User: The target is a TPM domain-containing protein from Chitinophagaceae, possibly just one domain of it.

Target sequence: MLNIFTRKPPQFFSVEQQNEIVAAIQQAEKTTSGEIRLYVESRCKYVDAIDRAKEIFEKLQMHQTAQRNGVLVYVAMKDRQTAIFADSGIYNHVEDSYWTNKVKRMIAHFNRNNYAEGIVQVILEIGDTLSHAFPYDAATDKNELPDDIAYGR

Starting minibinder: MEREIRLRDGSRLDLIEAEDADGRVIMDIFISEANSGIAVFLERVRGEDPEATRALGEAALEEVAERRN

In silico complex, binder last:
Amino acid sequence: MLNIFTRKPPQFFSVEQQNEIVAAIQQAEKTTSGEIRLYVESRCKYVDAIDRAKEIFEKLQMHQTAQRNGVLVYVAMKDRQTAIFADSGIYNHVEDSYWTNKVKRMIAHFNRNNYAEGIVQVILEIGDTLSHAFPYDAATDKNELPDDIAYGR
Amino acid sequence: MEREIRLRDGSRLDLIEAEDADGRVIMDIFISEANSGIAVFLERVRGEDPEATRALGEAALEEVAERRN
Repeated sequence: MLNIFTRKPPQFFSVEQQNEIVAAIQQAEKTTSGEIRLYVESRCKYVDAIDRAKEIFEKLQMHQTAQRNGVLVYVAMKDRQTAIFADSGIYNHVEDSYWTNKVKRMIAHFNRNNYAEGIVQVILEIGDTLSHAFPYDAATDKNELPDDIAYGR
Repeated sequence: MEREIRLRDGSRLDLIEAEDADGRVIMDIFISEANSGIAVFLERVRGEDPEATRALGEAALEEVAERRN
């Protein structure tokens, strides 16, 4: 029996937008030992996007950074849902409202249909914060997590 | 307009006034977990005018808080 649920993700971004997002991730990661991943899908499978973001963080094995400093940016495009999950190494480096403010900024861009721009801006802002908390160290830093965009269905 | 409610488990709900692409007032609700790096956009509330939107936003915030407490 041929089971064809999907063989590749929907096209969420133009080639130019994908390049901008990947470049933002690479730029952010140049200055820090922290890692940033973006996960994009059509709809959130869970009632609560918190639960979906936690599941994806585990599936992408983002706990594996030495300093527990991975950040997941999650977007469900059709549901206009978004979440940010930051690992425990980051908690004491930011004020309590920091992540809510980043989600708020992404939603403001999504309200104007500027999805890629909102994602790029927030990734660069997170990267700047990580560069101060976890400066890049060429002697010890190596490729811990991939830099590409992760896609769901 | 901004309001926050702290839940029994320490999580924080935020109700934040914003504008949509057409310049109309909307109310957005966010949640962040206590002592974690998780923040999530939960829902958007719209009314027929700014005053109605704010009232509906406050009612929605209270309902979310009750459901999650």

Where does the binder sit?

Model: It lies along the target strand running from Arg80 to Ala86, pairing with it through its own fourth strand. Target helices flank the site, presenting Ile50 and Lys54 on one side, and Trp99, Val103, Lys104, Ile107, Asn111 and Arg112 on the other. The structures, and whether a mutation helps, harms or maintains binding, are computed rather than measured. Each design is compared with the template, the best design so far.

User: What does Ala39Ser do?

Model: It is predicted to impair binding. Binder Ala39, in the fourth strand, hydrogen-bonds to the backbone of target Ile84 and rests against Trp99. A hydroxyl may suit that nonpolar spot poorly, but the variant cannot be placed reliably on the target, so this is an inference.

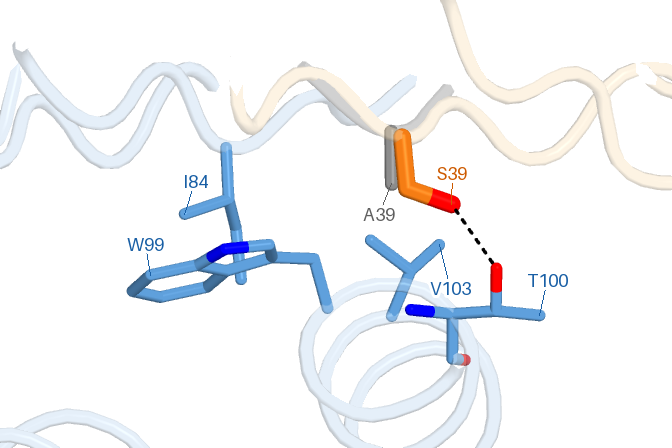
Ala39Ser, with the old side chain gray, the new one orange, and target Ile84, Trp99, Thr100 and Val103 blue. Here and below, any dashes link polar atoms that lie close in one sampled model; the discussion ignores those that don't recur across predictions.

User: And Ala21Ser + Gly37Met?

Model: This design is predicted to bind worse. Both positions are in binder loops: Ala21 grazes target Asn111 and Arg112, while Gly37 shares a backbone hydrogen bond with target Ala86. The variant's position is uncertain, and neither mutation can be blamed separately.

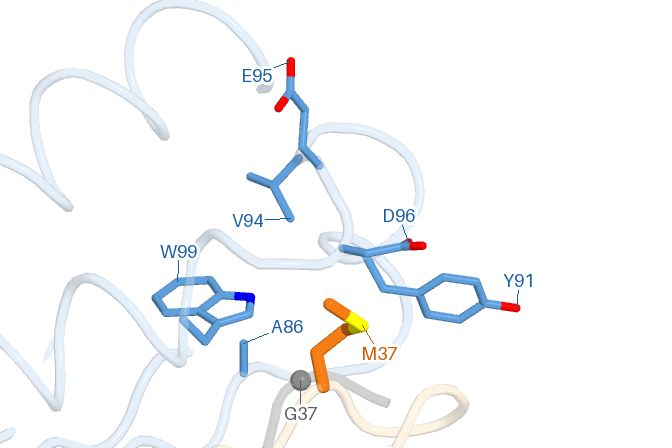
Gly37Met, with target residues including Ala86, Tyr91 and Trp99.

User: How does Ile16Val fare?

Model: It is superior by the score and becomes the template. Either side chain, on the binder's second strand, leans on target Lys104. Elsewhere, binder Ala21 settles against target Arg112 and the Gly37 backbone bonds to target Tyr91, although binder Arg12 nears the similarly charged Lys104. The smaller valine may let the binder seat itself better.

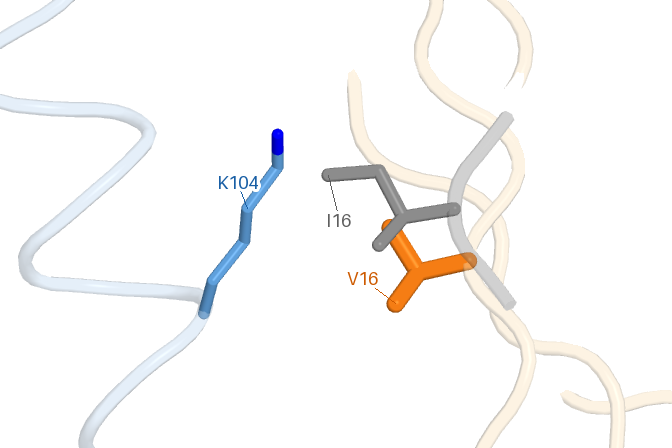
Ile16Val beside target Lys104.

User: What about Asp14His?

Model: It is predicted to bind far worse. Binder Asp14, on the second strand, lies against target Lys104 and forms a salt bridge with it. Histidine lacks the negative charge, a likely cause, though no dependable model of the complex shows what it does instead.

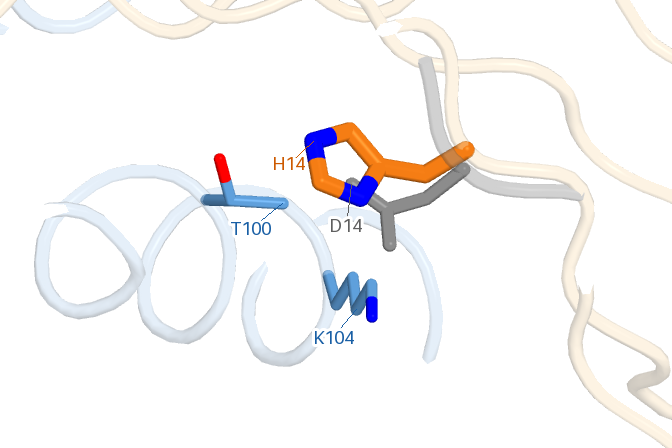
Asp14His near target Thr100 and Lys104.

User: What happens with Leu42Val + Arg46Lys?

Model: Predicted binding is about the same, and the template stays. Binder position 42, in the fourth strand, bonds to target Gln81 through its backbone, which valine does too. In the following loop, Arg46 sits near the positive target Arg80, whereas lysine makes no lasting contact. Removing that possible repulsion brings no evident gain in this pair.

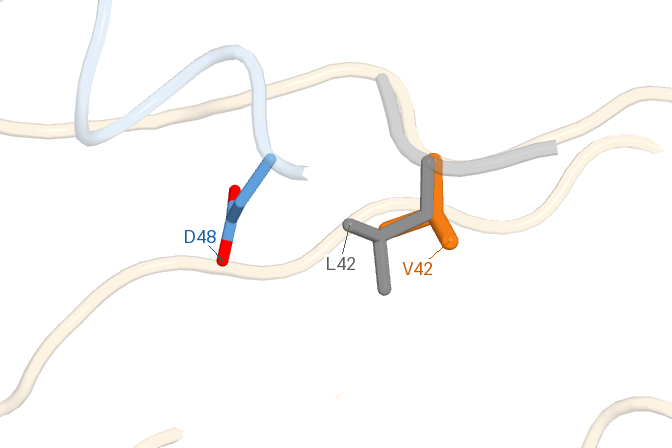
Leu42Val with target Asp48.

User: And Ala18Asp?

Model: It is predicted to improve binding greatly and is carried forward with Val16. Alanine, on the binder's second strand, only brushes target Asn111. Aspartate hydrogen-bonds to it and forms a salt bridge with target Arg112. A carboxylate suits this corner, where an amide donor sits beside a positive charge.

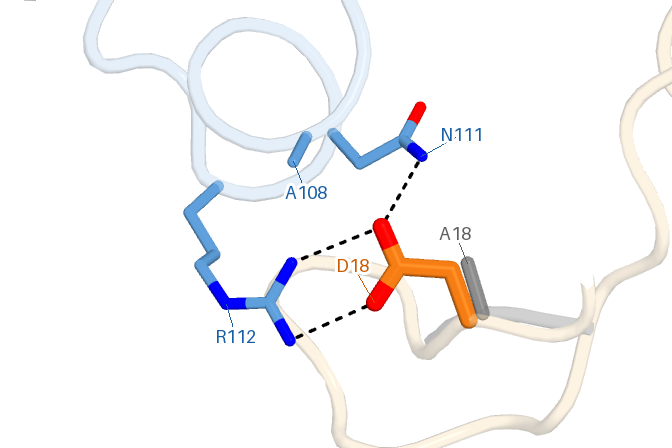
Ala18Asp with target Ala108, Asn111 and Arg112.

User: What does Phe30Tyr do?

Model: The design is far inferior by the score. Both rings, on the binder's third strand, lie against target Val103, Lys104 and Ile107, so the contacts don't explain the drop. One possibility is the cost of burying a hydroxyl without a partner.

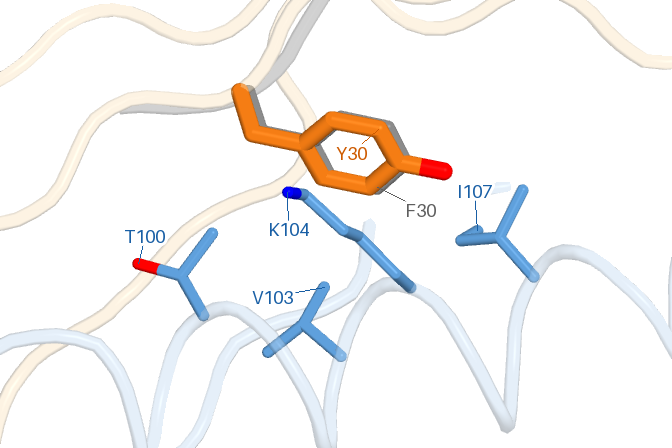
Phe30Tyr with target Thr100, Val103, Lys104 and Ile107.

User: How about Gly37Trp + Leu42His?

Model: Together they are predicted to impair binding severely. Binder Trp37 keeps the backbone bond to target Ala86 and reaches Trp99, but binder His42 loses the bond to target Gln81. Binder Ala21 also lets go of target Asn111 and Arg112. The added bulk may shift the binder, though this pair cannot show which mutation is responsible.

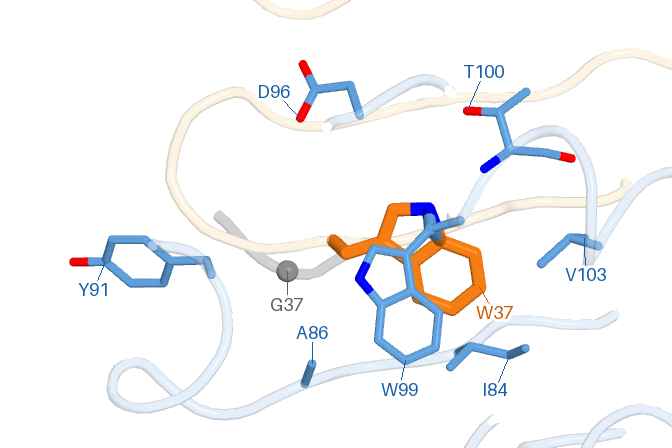
Gly37Trp among target residues including Ala86, Tyr91 and Trp99.

User: What comes of Ile38Leu?

Model: The score is essentially level, so isoleucine stays. In the binder's fourth strand, Ile38 touches target Ile50, Lys54 and Phe85. Leucine keeps Ile50 and Phe85, while binder Glu33 slips off Ile50. Either hydrophobic isomer seems to cover this patch adequately.

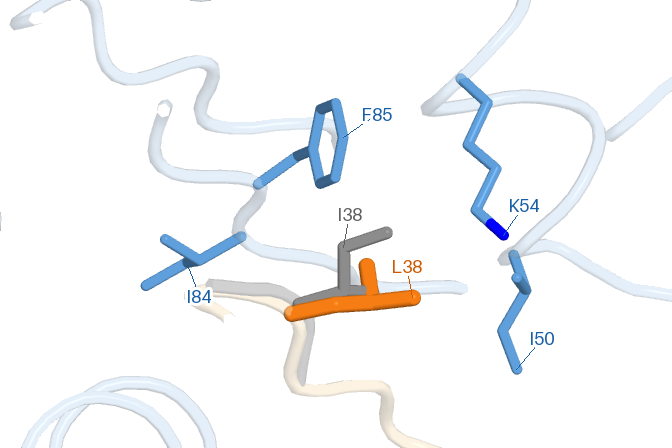
Ile38Leu with target Ile50, Lys54, Ile84 and Phe85.

User: And Asp18Val + Asp28His?

Model: This design is predicted to bind much worse. Binder Val18 gives up the links to target Asn111 and Arg112. On the third strand, Asp28 also hydrogen-bonds to Asn111, whereas histidine only skims it and target Ile107. Binder Ala21 and Ile26 lose their hold here too. The polar network appears to unravel, with each mutation's share unknown.

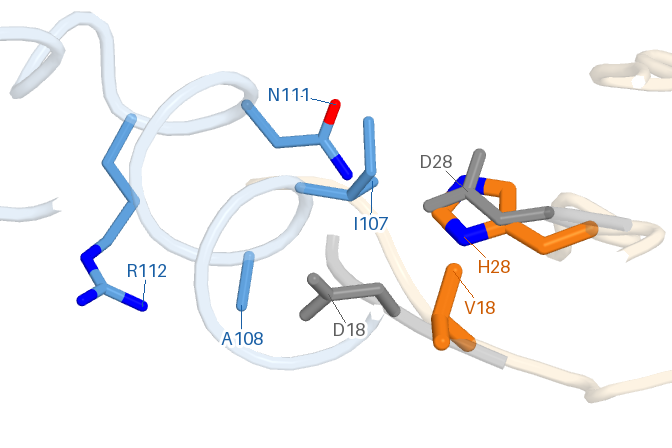
Asp18Val + Asp28His with target Ile107, Ala108, Asn111 and Arg112.

User: What does Leu42Phe do?

Model: It leaves predicted binding about unchanged and is not kept. The binder's backbone bond to target Gln81 gives way to a glancing contact. That bond therefore seems dispensable, and this end of the strand has room for a larger nonpolar side chain.

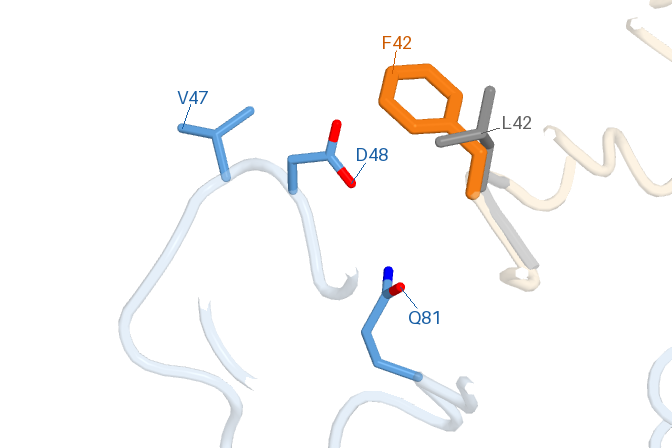
Leu42Phe with target Val47, Asp48 and Gln81.

User: How does Asp28Arg + Glu33Leu fare?

Model: By the score it is greatly inferior. In the template, Asp28 bonds to target Asn111, and the loop residue Glu33 touches target Ile50 and forms a salt bridge with Lys54. Removing two acids and adding a positive charge plausibly suits this basic site badly. The variant has no trustworthy placement, however, and the two effects cannot be separated.

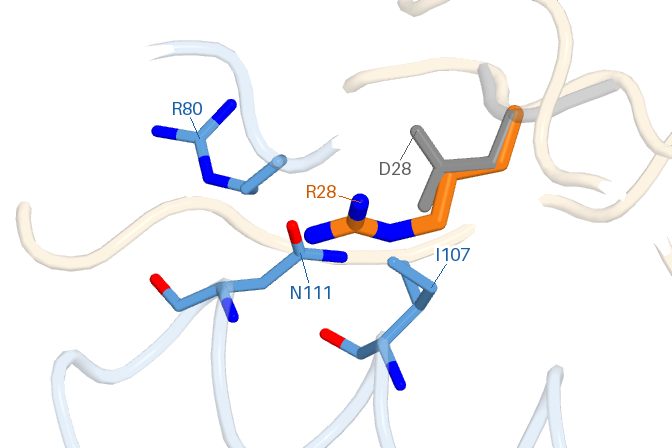
Asp28Arg, laid onto the earlier design's pose, with target Arg80, Ile107 and Asn111.

User: What about Ile26Leu?

Model: It is predicted to bind about equally well, and the template keeps isoleucine. Both side chains reach from the binder's third strand to rest on target Asn111, suggesting that the exact branching matters little.

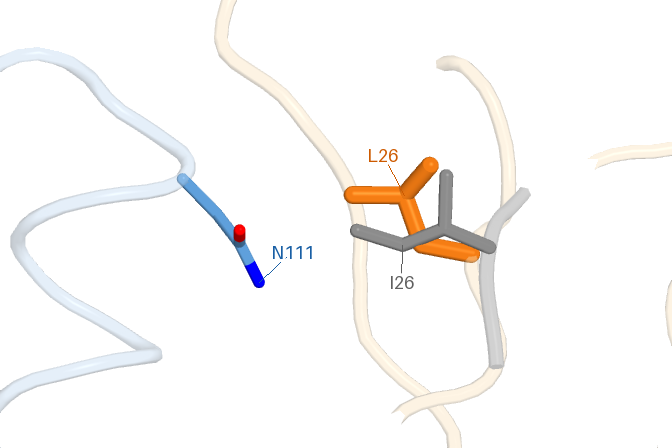
Ile26Leu beside target Asn111.

User: And Ile26Asn?

Model: That is predicted to impair binding sharply. Binder Asn26 hardly reaches target Asn111, which isoleucine and leucine both cover. Although Asn111 is polar, it seems to need a nonpolar surface to lie against at this position.

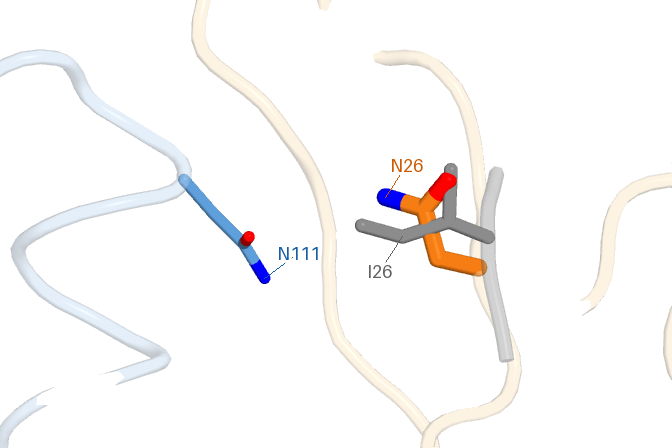
Ile26Asn beside target Asn111.

User: What happens with Asn35Ile?

Model: It is inferior by the score. This binder loop position has only marginal contact with target Tyr91 either way. The losses are in the fourth strand, where Ile38 leaves target Lys54 and Val40 leaves target Ala49 and Ala83. Asparagine adopts turn shapes that isoleucine resists, so an altered loop may displace the strand.

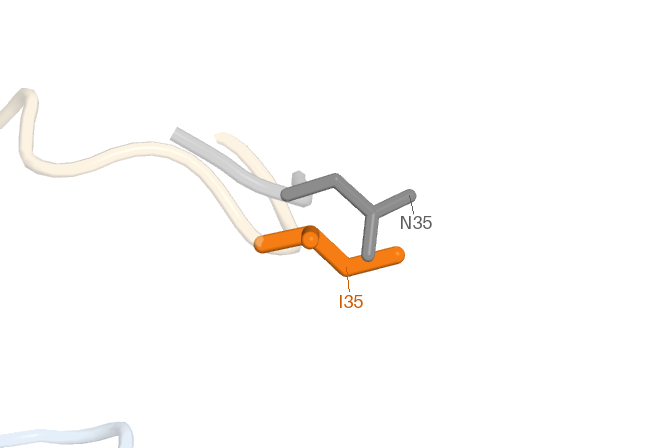
Asn35Ile, with no target residue near enough to be drawn.

User: How about Ile31Tyr + Val40Gly?

Model: The pair is predicted to bind better, and both enter the template. On the binder's third strand, Tyr31 lies against target Ile50, which isoleucine only grazes. On the fourth, Val40 contacts target Ala49, Ile50 and Ala83, while glycine makes just faint contacts. Binder Glu33 also comes off Ile50. Glycine may make room for the ring to take over, but neither mutation can be credited alone.

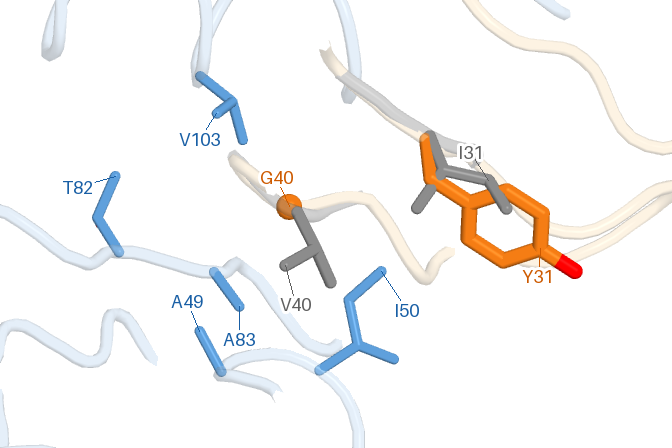
Ile31Tyr + Val40Gly with target residues including Ala49, Ile50 and Ala83.

User: What does Gly37Trp do by itself?

Model: It is predicted to bind far worse. Binder Trp37 retains the bond to target Ala86 and meets Ser88 and Tyr91. Binder Ser36 gains bonds to target Asp96 and Trp99, and binder Arg12 touches target Ser97, while Leu42 loses its bond to target Gln81. These mostly added contacts don't explain the result. Every design replacing Gly37 fares worse, so the loop may need glycine's small size or backbone freedom.

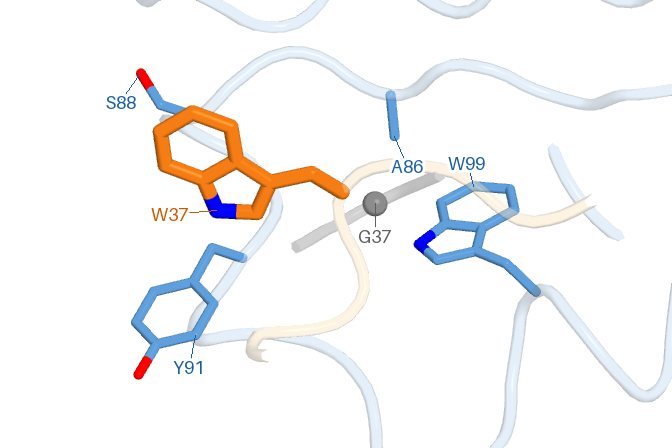
Gly37Trp with target Ala86, Ser88, Tyr91 and Trp99.

User: And Asp20His?

Model: It is comparable by the score and is not adopted. Asp20, on the binder's second strand, brushes target Asn111, whereas histidine hydrogen-bonds to target Arg80. Binder Arg44 switches from Asn111 to the backbone of target Asp79 and Arg80. Meanwhile, binder Ile38 and Leu42 lose target Ile50 and Gln81 respectively, and binder Arg46 approaches the positive Arg80. Gains and losses may cancel.

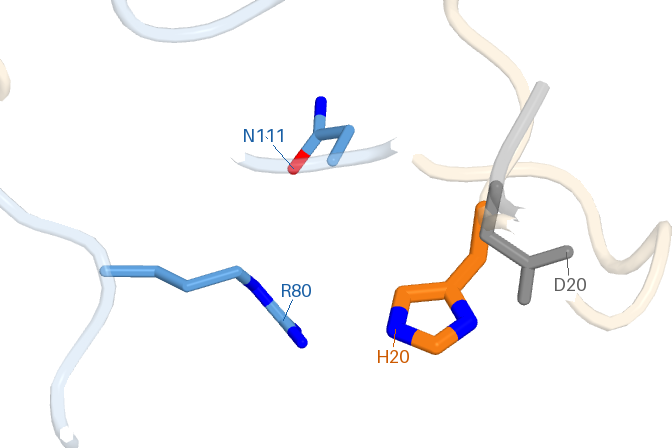
Asp20His with target Arg80 and Asn111.

User: What does Ala39Pro do?

Model: It is predicted to impair binding heavily. Proline keeps alanine's contacts with target Trp99 and Thr100 and adds Val103, but it has no backbone amide hydrogen to donate, and the bond to target Ile84 disappears. Binder Gly37 also loses its bond to target Ala86, and binder Glu33 nears the negative target Asp51. Broken strand pairing probably outweighs the extra packing.

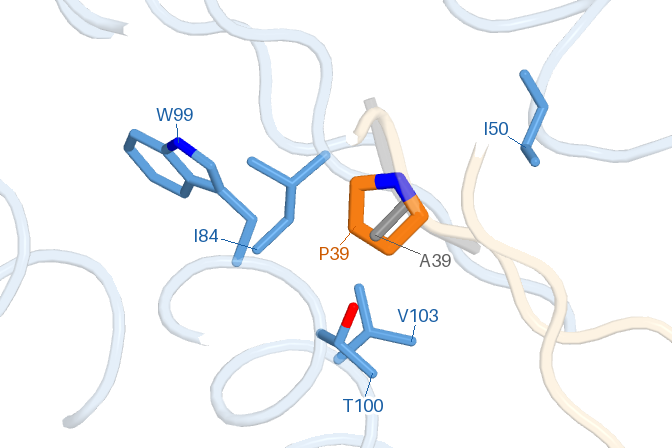
Ala39Pro with target residues including Ile84, Trp99, Thr100 and Val103.

User: Which design is best overall?

Model: The one carrying Ile16Val + Ala18Asp + Ile31Tyr + Val40Gly. It is predicted to bind far better than the start, and its interface is modelled with confidence.

Its sequence: MEREIRLRDGSRLDLVEDEDADGRVIMDIFYSEANSGIAGFLERVRGEDPEATRALGEAALEEVAERRN

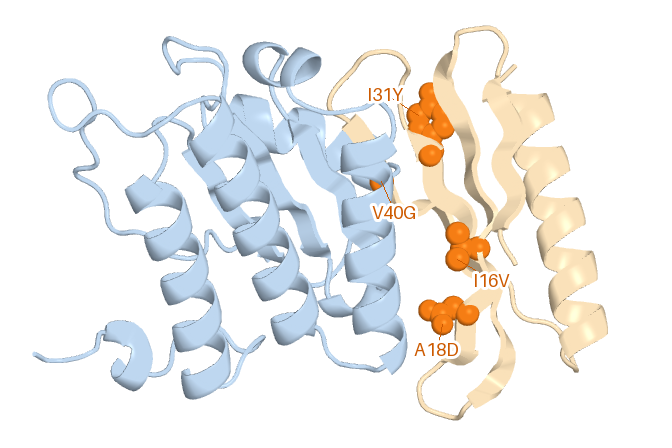
The whole final complex, with the target pale blue, the binder pale orange, and side chains that differ from the start as orange spheres.

User: What does this target want from a binder?

Model: The predictions favor intact backbone pairing, from binder Gly37, Ala39 and Phe41 to target Ala86, Ile84 and Thr82, with glycine at 37 and alanine at 39. Around it they favor nonpolar cover: binder Phe30 against target Val103, Lys104 and Ile107, isoleucine or leucine at 38 against target Ile50 and Phe85, and either of those at 26 against target Asn111. Valine is preferred to isoleucine at binder position 16, and Tyr31 with Gly40 is favored as a pair.

They also favor acids facing the target's basic and amide groups: binder Asp14 at target Lys104, and binder Asp18 at target Asn111 and Arg112. Binder Asp28 and Glu33 fit this pattern, though the evidence comes only from paired mutations.

Binder positions 20, 42 and 46 appear to tolerate some change. The predictions argue against removing the interface acids, putting bulk at 37, serine or proline at 39, tyrosine at 30, asparagine at 26, or isoleucine in the loop at 35.